Client: Which surface of the target does this nanobody cover? The target is an Lrp/AsnC ligand binding domain-containing protein from Kribbella.

Target sequence: MGTVSTSTRLRSAGRPVAAWVRLRPGPNQIPKIVALAERTPEVVECHRISGEDCFLIRVQVAEIAALETVLDNFQVHGQTTSSFVVSTPVPPRSVPLSAG

Starting nanobody: QVKLQESGGGLVQPGGSLRLSCASSVPVSSFDAMGWYRQAPGKQRELVAGILRSGLTMYADSVKGRFTISRDDAKNTVFLQMNSLTTEDTAVYYCNAQTIRGGRIYSYWGQGTQVTVSS

Computed backbone of the complex, before any changes:
């Protein structure tokens, strides 16, 4: 039985693991969620979307084990549902300009 | 010292099911996270499913609703139940376990088990 091991720093600059977190805020939690997102270095995007006062938060970490603390911090403020990012076929980009 | 052994792979027809097992030489409850990754020919290894120490599960969108990760502390094993398989699920599936110690994340990988979905 062969097993290969690796290691990386918990707070490494390389963050290949990405997840989208949908957060349904509890009562009066919106300002606290915004503040938490602003001070959380693992959060790279945070959006309020219409509907049930939903936040859409992109988190990037070194390994899946590092997600626990980030998710726990947000779960204080509402209900979360998370999905791993498998690939990014179209990276963020500017809207192409039309030549006149 | 940490040893992971995958089993349960094989050949299955589209629409079929398989259950993968990952037996651990140490208690599975001692890991901060466990997960299943897969690698198809010519593709990069990708995360399929994860389970955190708290029991929270996460899935790649492509398998959500079809695959279920679970942990059985008494059997010292993590499972991946795979339903409604398609040819695009064909890959080598790897078990992964992670611990956090002294500011570092240690990952442990099994040798992999082949899953082939074809008619």
């Amino acid at each position: 039985m062969g097993t290969v091991s690796t290691s990386t720093r918990l707070r490494s600059a390389g963050r290949p693991v990405a997840a989208w977190v949908r957060l349904r805020p509890g009562p009066n939690q919106i300002p606290k969620i915004v503040a938490l997102a602003e001070r959380t270095p693992e959060v790279v995007e945070c959006h309020r979307i219409s509907g049930e006062d939903c936040f859409l938060i992109r988190v990037q970490v070194a390994e899946i084990a590092a997600l626990e603390t980030v998710l726990d911090n947000f779960q204080v403020h509402g209900q979360t549902t998370s999905s791993f990012v498998v690939s990014t076929p179209v990276p963020p980009r500017s809207v192409p300009l039309s030549a006149g | 010292q940490v040893k992971l052994q995958e089993s349960g792979g094989g050949l299955v027809q589209p629409g079929g099911s398989l259950r993968l097992s990952c037996a651990s030489s140490v208690p599975v409850s001692s890991f901060d996270a466990m997960g299943w990754y897969r690698q198809a020919p010519g593709k990069q290894r990708e995360l399929v499913a994860g389970i955190l120490r708290s029991g929270l599960t996460m899935y790649a969108d492509s398998v959500k609703g079809r695959f279920t990760i679970s942990r059985d502390d008494a059997k010292n094993t993590v499972f991946l139940q795979m339903n409604s398989l398609t040819t695009e699920d064909t890959a080598v599936y790897y078990c992964n376990a992670q611990t956090i110690r002294g500011g570092r994340i240690y990952s442990y990988w099994g040798q992999g088990t082949q899953v082939t979905v074809s008619s």

Consultant: It covers the extended N-terminal segment, a helix bearing acidic and hydrophobic side chains, and a neighbouring strand. CDR3 pairs with the N-terminal segment, while CDR2 lies against the helix and strand. Numbering runs sequentially along each chain, without an antibody scheme. All structures and outcomes here are computed predictions of the interface, not measurements.

Client: What does Leu56→Arg/Gly103→Asp/Ile105→Val do to the nanobody?

Consultant: Predicted binding is stronger, and this mutant becomes the working design. Leu56 only grazes the helix, whereas arginine forms salt bridges with target Glu68 and Asp72, packs against Leu71 and hydrogen-bonds to Gln75. Asp103 adds a salt bridge to target Arg9, and Val105 preserves the backbone pairing. Complementary charge probably helps, though the contributions aren't separated.

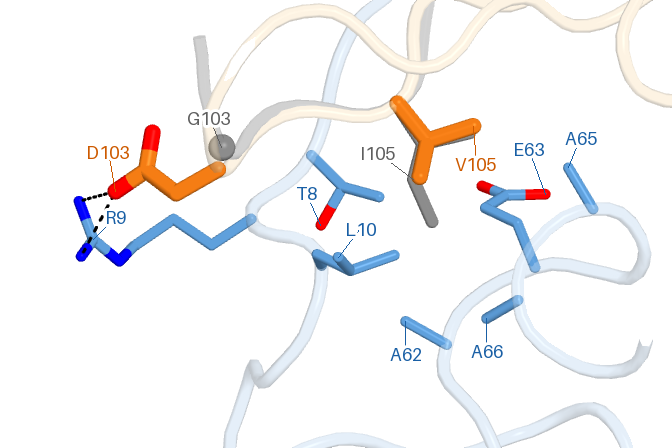
Ile105→Val and Gly103→Asp near target Thr8, Arg9, Leu10 and Glu63, with old side chains gray, new ones orange and target residues blue. Throughout, dashed lines are the polar contacts of just the one model drawn; some don't hold up in repeat predictions, and the text doesn't count them.

Client: And Gly50→Ser/Tyr106→Phe on top of that?

Consultant: Predicted affinity holds about level, so the working design stands. Ser50 gains packing against target Ile64, while some other CDR2 contacts fade. Phe106 rests on target Ser7 as tyrosine does, suggesting the hydroxyl matters little.

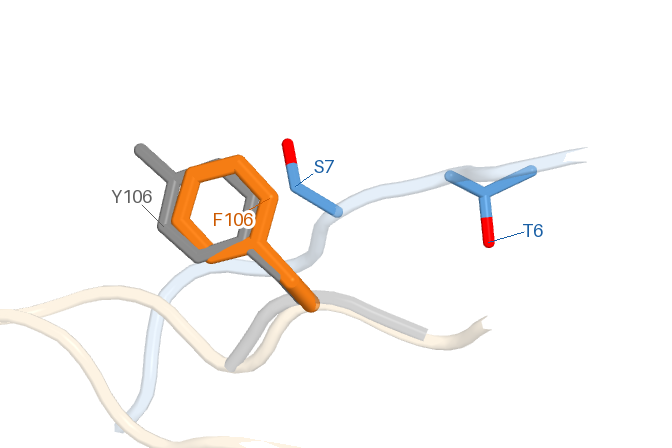
Tyr106→Phe beside target Thr6 and Ser7.

Client: What about Leu52→Met/Arg104→Asn/Val105→Thr?

Consultant: It comes out behind in the prediction. Met52 additionally reaches target Ile64, but Asn104 gives up arginine's contacts with target Ser7 and Thr8. Thr105 leaves target Leu10 and shifts its backbone bond from Thr8 to Ser7. A loosened CDR3 may be the cost.

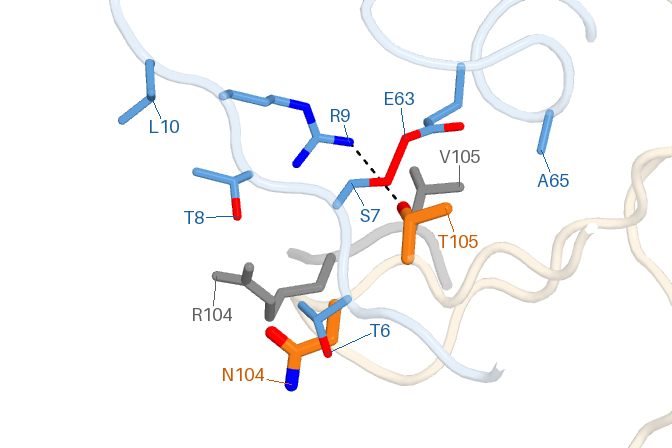
Val105→Thr and Arg104→Asn along target Ser7, Thr8 and Leu10.

Client: How does Ile100→Tyr/Tyr106→Leu fare?

Consultant: The modelled interface deteriorates. Tyr100 hydrogen-bonds to target Arg9 but abandons Leu10, and Leu106 moves from target Ser7 to Thr6. Binder Asp103 loses both its salt bridge and its backbone bond, so the larger ring may displace the loop's tip.

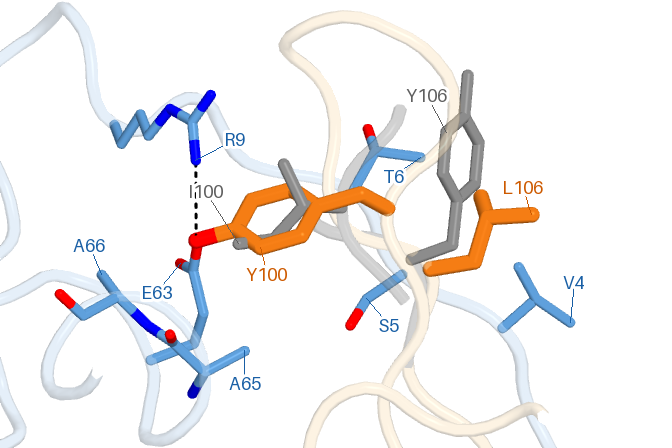
Ile100→Tyr and Tyr106→Leu near target Thr6, Arg9 and Ala65.

Client: Gly50→Arg/Ser54→Asn/Arg104→Gln?

Consultant: Predicted binding is far weaker, with no reliable placement to inspect. Arginine may not fit where Gly50 sits near target Ile64 and Phe84. The other substitutions endanger hydrogen bonds to target Glu68 and Ser7.

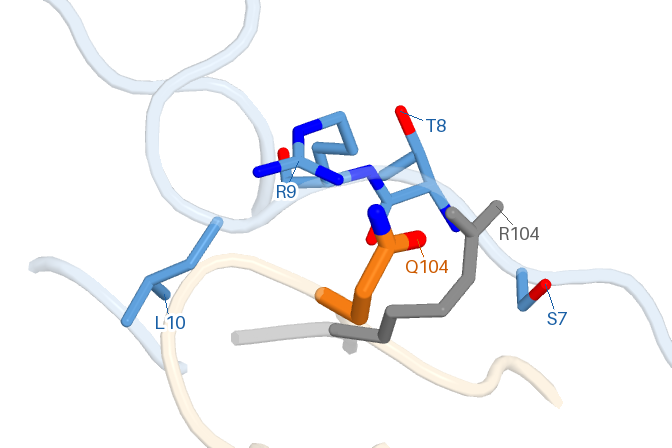
Arg104→Gln by target Ser7, Thr8 and Arg9, overlaid on the earlier design's pose.

Client: What happens with Gln98→Tyr/Arg104→Tyr?

Consultant: Predicted affinity falls sharply. Tyr98 still packs at the start of the helix, but lacks glutamine's hydrogen bonds to target Glu63 and the backbone of Ile64 and Ala65. Tyr104 loses the bonds to target Ser7. Aromatic packing seems a poor replacement for these polar contacts.

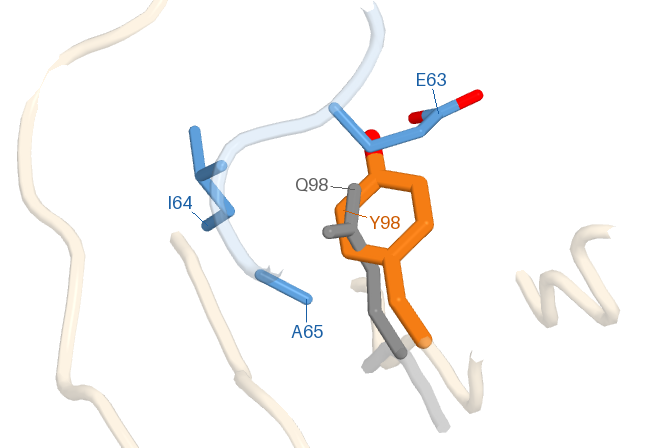
Gln98→Tyr against target Glu63, Ile64 and Ala65.

Client: And Leu52→Phe/Asp103→Arg/Val105→Thr?

Consultant: This mutant falls behind in the prediction. Arg103 makes no lasting contact, perhaps repelled by target Arg9, and Thr105 loses target Thr8 and Leu10. Phe52 reaches target Ile64, but binder Arg53, Ser54 and Arg56 each lose a bond to target Glu68.

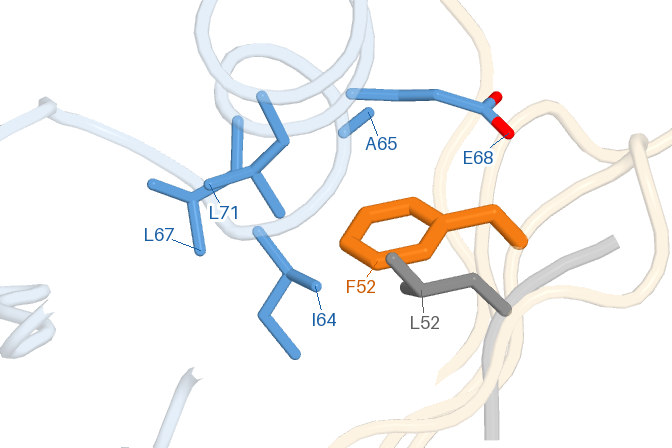
Leu52→Phe among target Ile64, Leu67 and Glu68.

Client: What of Leu52→Phe/Tyr59→Leu/Ile100→Ala?

Consultant: Predicted binding is weaker. The same bonds to target Glu68 disappear, suggesting that phenylalanine pushes CDR2 out of position. Ala100 no longer reaches target Leu10 or Ala65, while Leu59 retains the backbone bond to target Phe84.

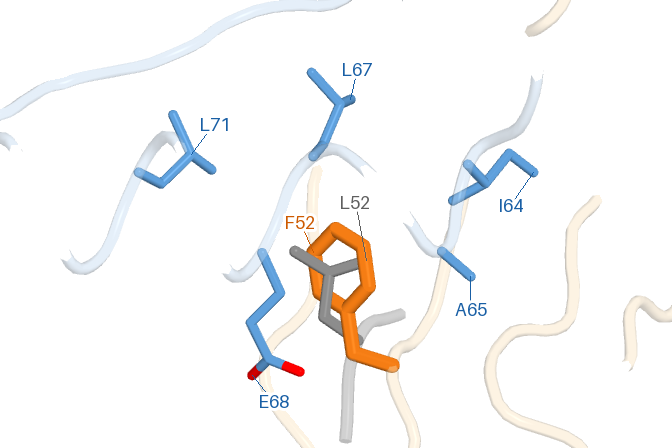
Leu52→Phe beside target Ile64, Leu67 and Glu68.

Client: How about Arg56→Ile/Asp103→Gly/Val105→Ile?

Consultant: Predicted affinity falls. Positions 103 and 105 revert to their starting residues, removing the salt bridge to target Arg9. Ile56 keeps only the packing on target Leu71, leaving the helix's acids without arginine's positive charge.

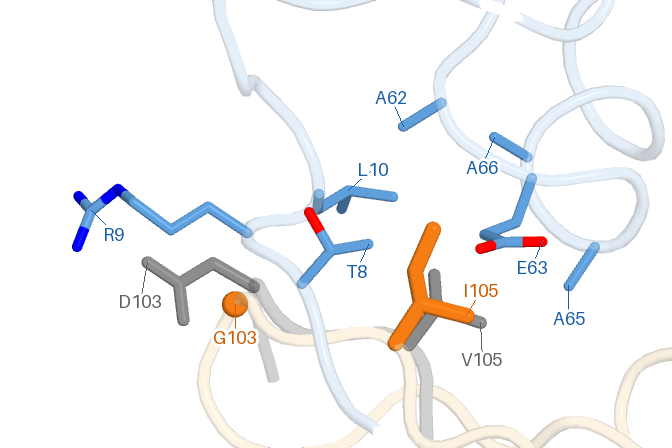
Val105→Ile and Asp103→Gly near target Thr8, Arg9 and Leu10.

Client: Leu52→Ile/Arg56→Asp/Asp103→Met?

Consultant: The modelled interface deteriorates badly, and no dependable pose emerges. Asp56 would face target Glu68 and Asp72, making repulsion plausible. Ile52 also changes the shape against the helix, and Met103 cannot form a salt bridge.

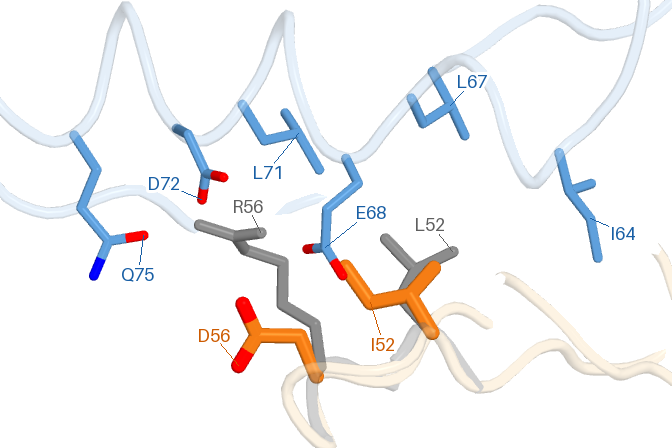
Leu52→Ile and Arg56→Asp near target Leu67, Glu68 and Asp72, overlaid on the earlier design's pose.

Client: What does Met58→Leu/Asp103→Asn do?

Consultant: Predicted binding is essentially unchanged, and neither substitution is kept. Leu58 holds target Ser82 and Phe84 but loses Leu67. Asn103 retains the backbone bond to target Leu10 without the Arg9 salt bridge, which therefore looks dispensable.

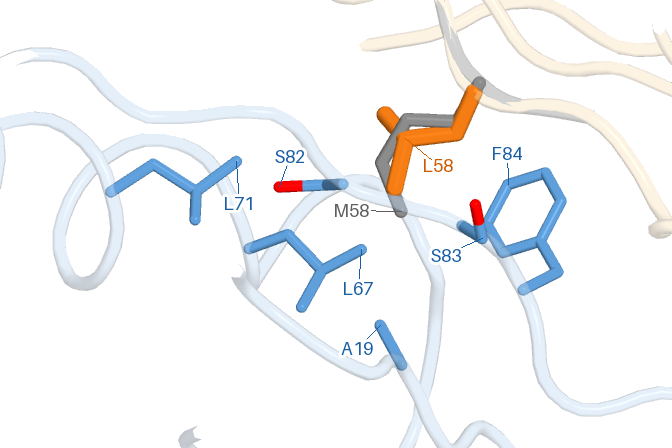
Met58→Leu by target Leu67, Ser82 and Phe84.

Client: And Leu52→Ile/Ser107→Thr?

Consultant: It comes out far behind in the prediction, with its position on the target uncertain. Both substitutions add a branch beside the backbone, which might crowd position 52 against the helix or disturb the pairing of 107 with target Thr6. No contacts are available to settle it.

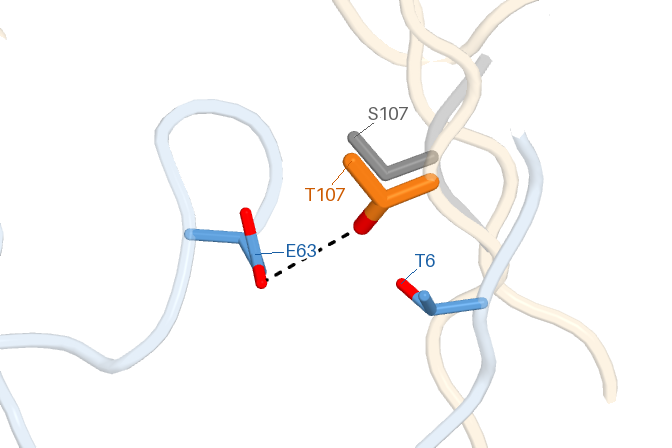
Ser107→Thr near target Thr6 and Glu63.

Client: What about Tyr59→Leu/Gln98→Asn?

Consultant: Predicted binding is much stronger, making this the working design. The shorter Asn98 keeps the hydrogen bonds to target Glu63 and the Ile64 and Ala65 backbone, while Leu59 still pairs with target Phe84. Binder Tyr37 and Leu52 now pack against target Ile64, and Leu47 against Val17. The shorter amide may let the nanobody sit closer, but neither substitution is tested alone.

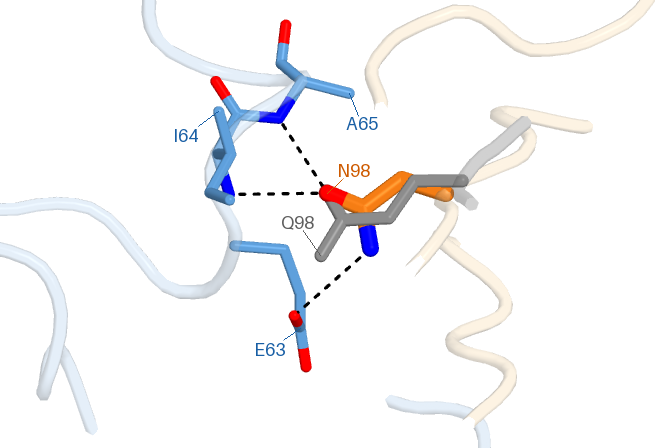
Gln98→Asn at target Glu63, Ile64 and Ala65.

Client: From there, Asn98→Phe/Ser107→Asn/Tyr108→Trp?

Consultant: Predicted affinity drops steeply, and the binding arrangement is unresolved. Phenylalanine cannot supply Asn98's hydrogen bonds, a likely cost. Ser107's bond to target Glu63 and Tyr108's packing on target Ser5 are also at stake.

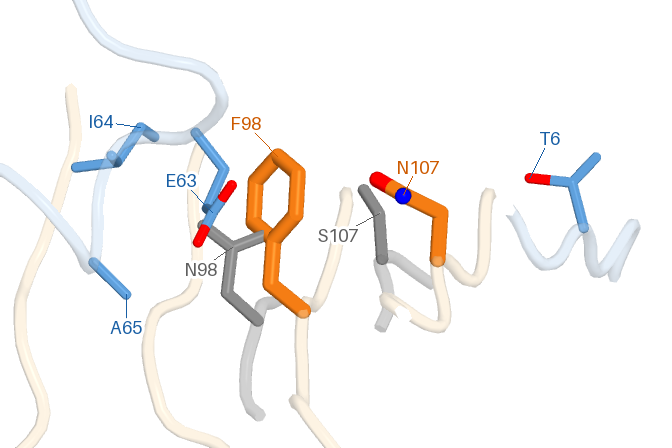
Asn98→Phe and Ser107→Asn near target Thr6, Glu63 and Ile64.

Client: How does Arg56→Leu/Arg104→His fare?

Consultant: The modelled interface deteriorates greatly. Leu56 only brushes the helix, forfeiting the salt bridges, and His104 packs against target Thr8 and Arg9 without bonding to Ser7. Arg104's hydrogen bonds may be worth more than the cost of sitting near positive Arg9.

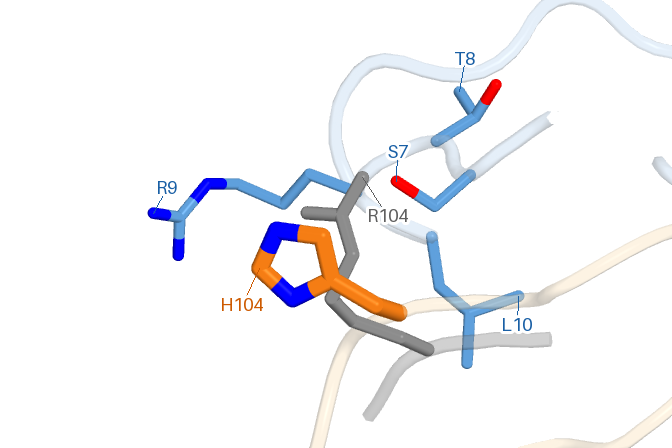
Arg104→His beside target Ser7, Thr8 and Arg9.

Client: Asp32→Tyr/Gly35→Ile/Ser107→Tyr?

Consultant: Predicted binding is much weaker, without a trustworthy pose. All add bulk: at 32 near target Ala65, at 35 near target Ile64, and at 107 between target Thr6 and Glu63. Crowding is plausible but can't be assigned to any one.

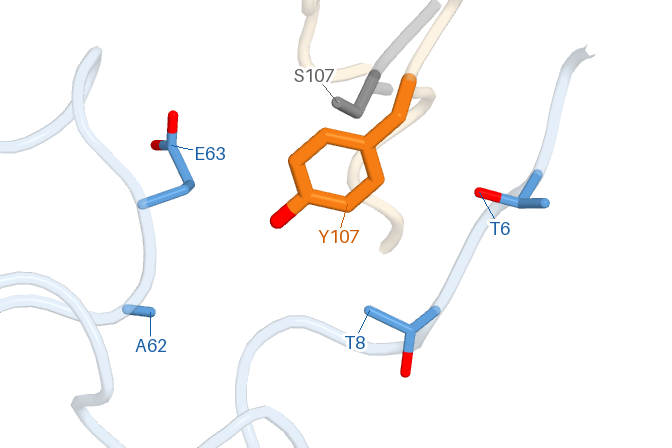
Ser107→Tyr among target Thr6, Thr8 and Glu63.

Client: What happens with Gly102→Tyr/Val105→Asn?

Consultant: It lands far behind in the prediction. Asn105 loses valine's contacts with target Thr8 and Leu10, and binder Asn98 loses its bond to target Glu63. Position 105 seems to need a nonpolar side chain. Neither residue at 102 holds the target, though replacing glycine could strain the turn.

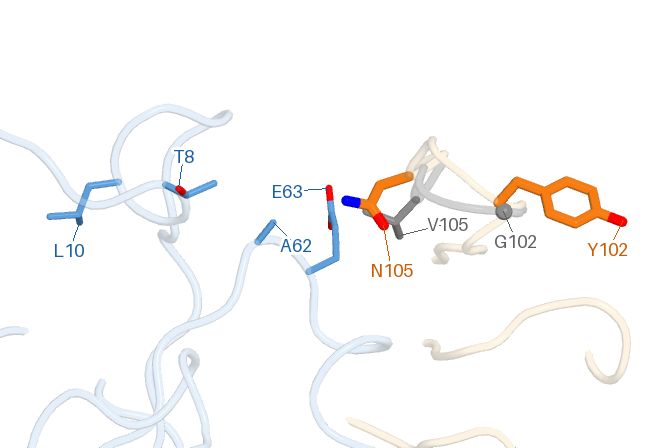
Val105→Asn and Gly102→Tyr near target Thr8, Leu10 and Glu63.

Client: And Arg56→Pro/Leu59→Pro/Ile100→Thr?

Consultant: Predicted affinity falls a long way, and no convincing complex forms in the model. Pro56 removes the charge facing the helix, and Pro59 lacks a backbone NH, probably disrupting pairing with target Phe84. Thr100 offers target Leu10 less hydrophobic surface.

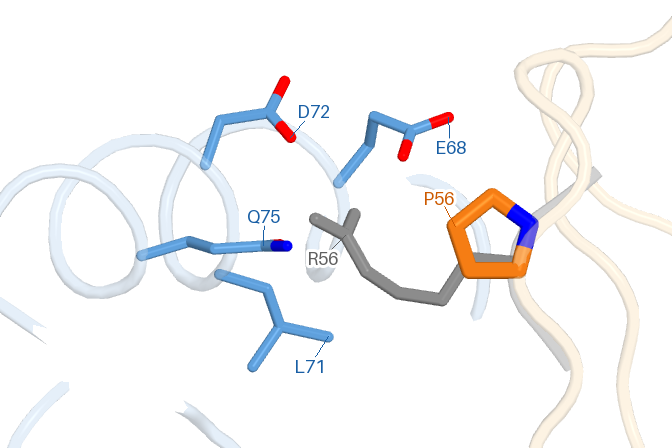
Arg56→Pro near target Glu68, Leu71, Asp72 and Gln75, overlaid on the earlier design's pose.

Client: Which design is best overall?

Consultant: The one carrying Leu56→Arg/Tyr59→Leu/Gln98→Asn/Gly103→Asp/Ile105→Val. Its predicted binding is far stronger than the starting nanobody's, with moderate confidence in the modelled interface.

Final nanobody: QVKLQESGGGLVQPGGSLRLSCASSVPVSSFDAMGWYRQAPGKQRELVAGILRSGRTMLADSVKGRFTISRDDAKNTVFLQMNSLTTEDTAVYYCNANTIRGDRVYSYWGQGTQVTVSS

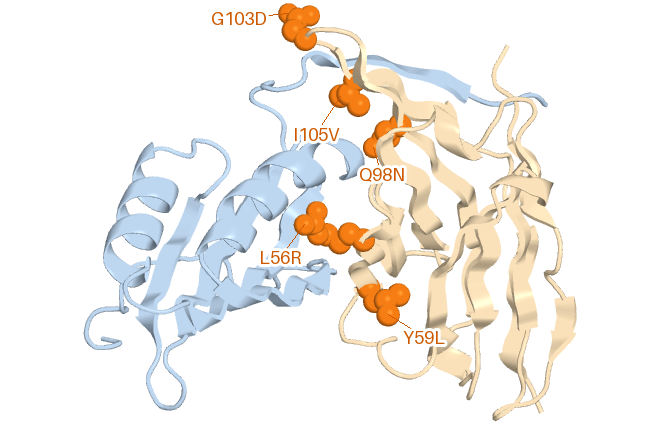
The whole final complex, with the target pale blue, the binder pale orange and side chains differing from the start as orange spheres.

Client: So what does this target want from a binder?

Consultant: The predictions favor arginine at binder position 56, facing target Glu68 and Asp72, and a short amide at 98, bonding to the start of the helix. They favor leucine at 52 against target Ile64, and intact backbone pairing from 59 to target Phe84 and from CDR3 to the N-terminal segment. Within CDR3, that goes with aliphatic residues at 100 and 105 against target Leu10, arginine at 104, serine at 107, and aspartate or asparagine at 103.

Because the substitutions come in groups, individual preferences remain inferences. The predictions disfavor aromatics at 98, phenylalanine or isoleucine at 52, polar residues at 105, proline in CDR2, large replacements for glycines 35 and 50, and charges at 56 or 103 that match those of the target residues opposite.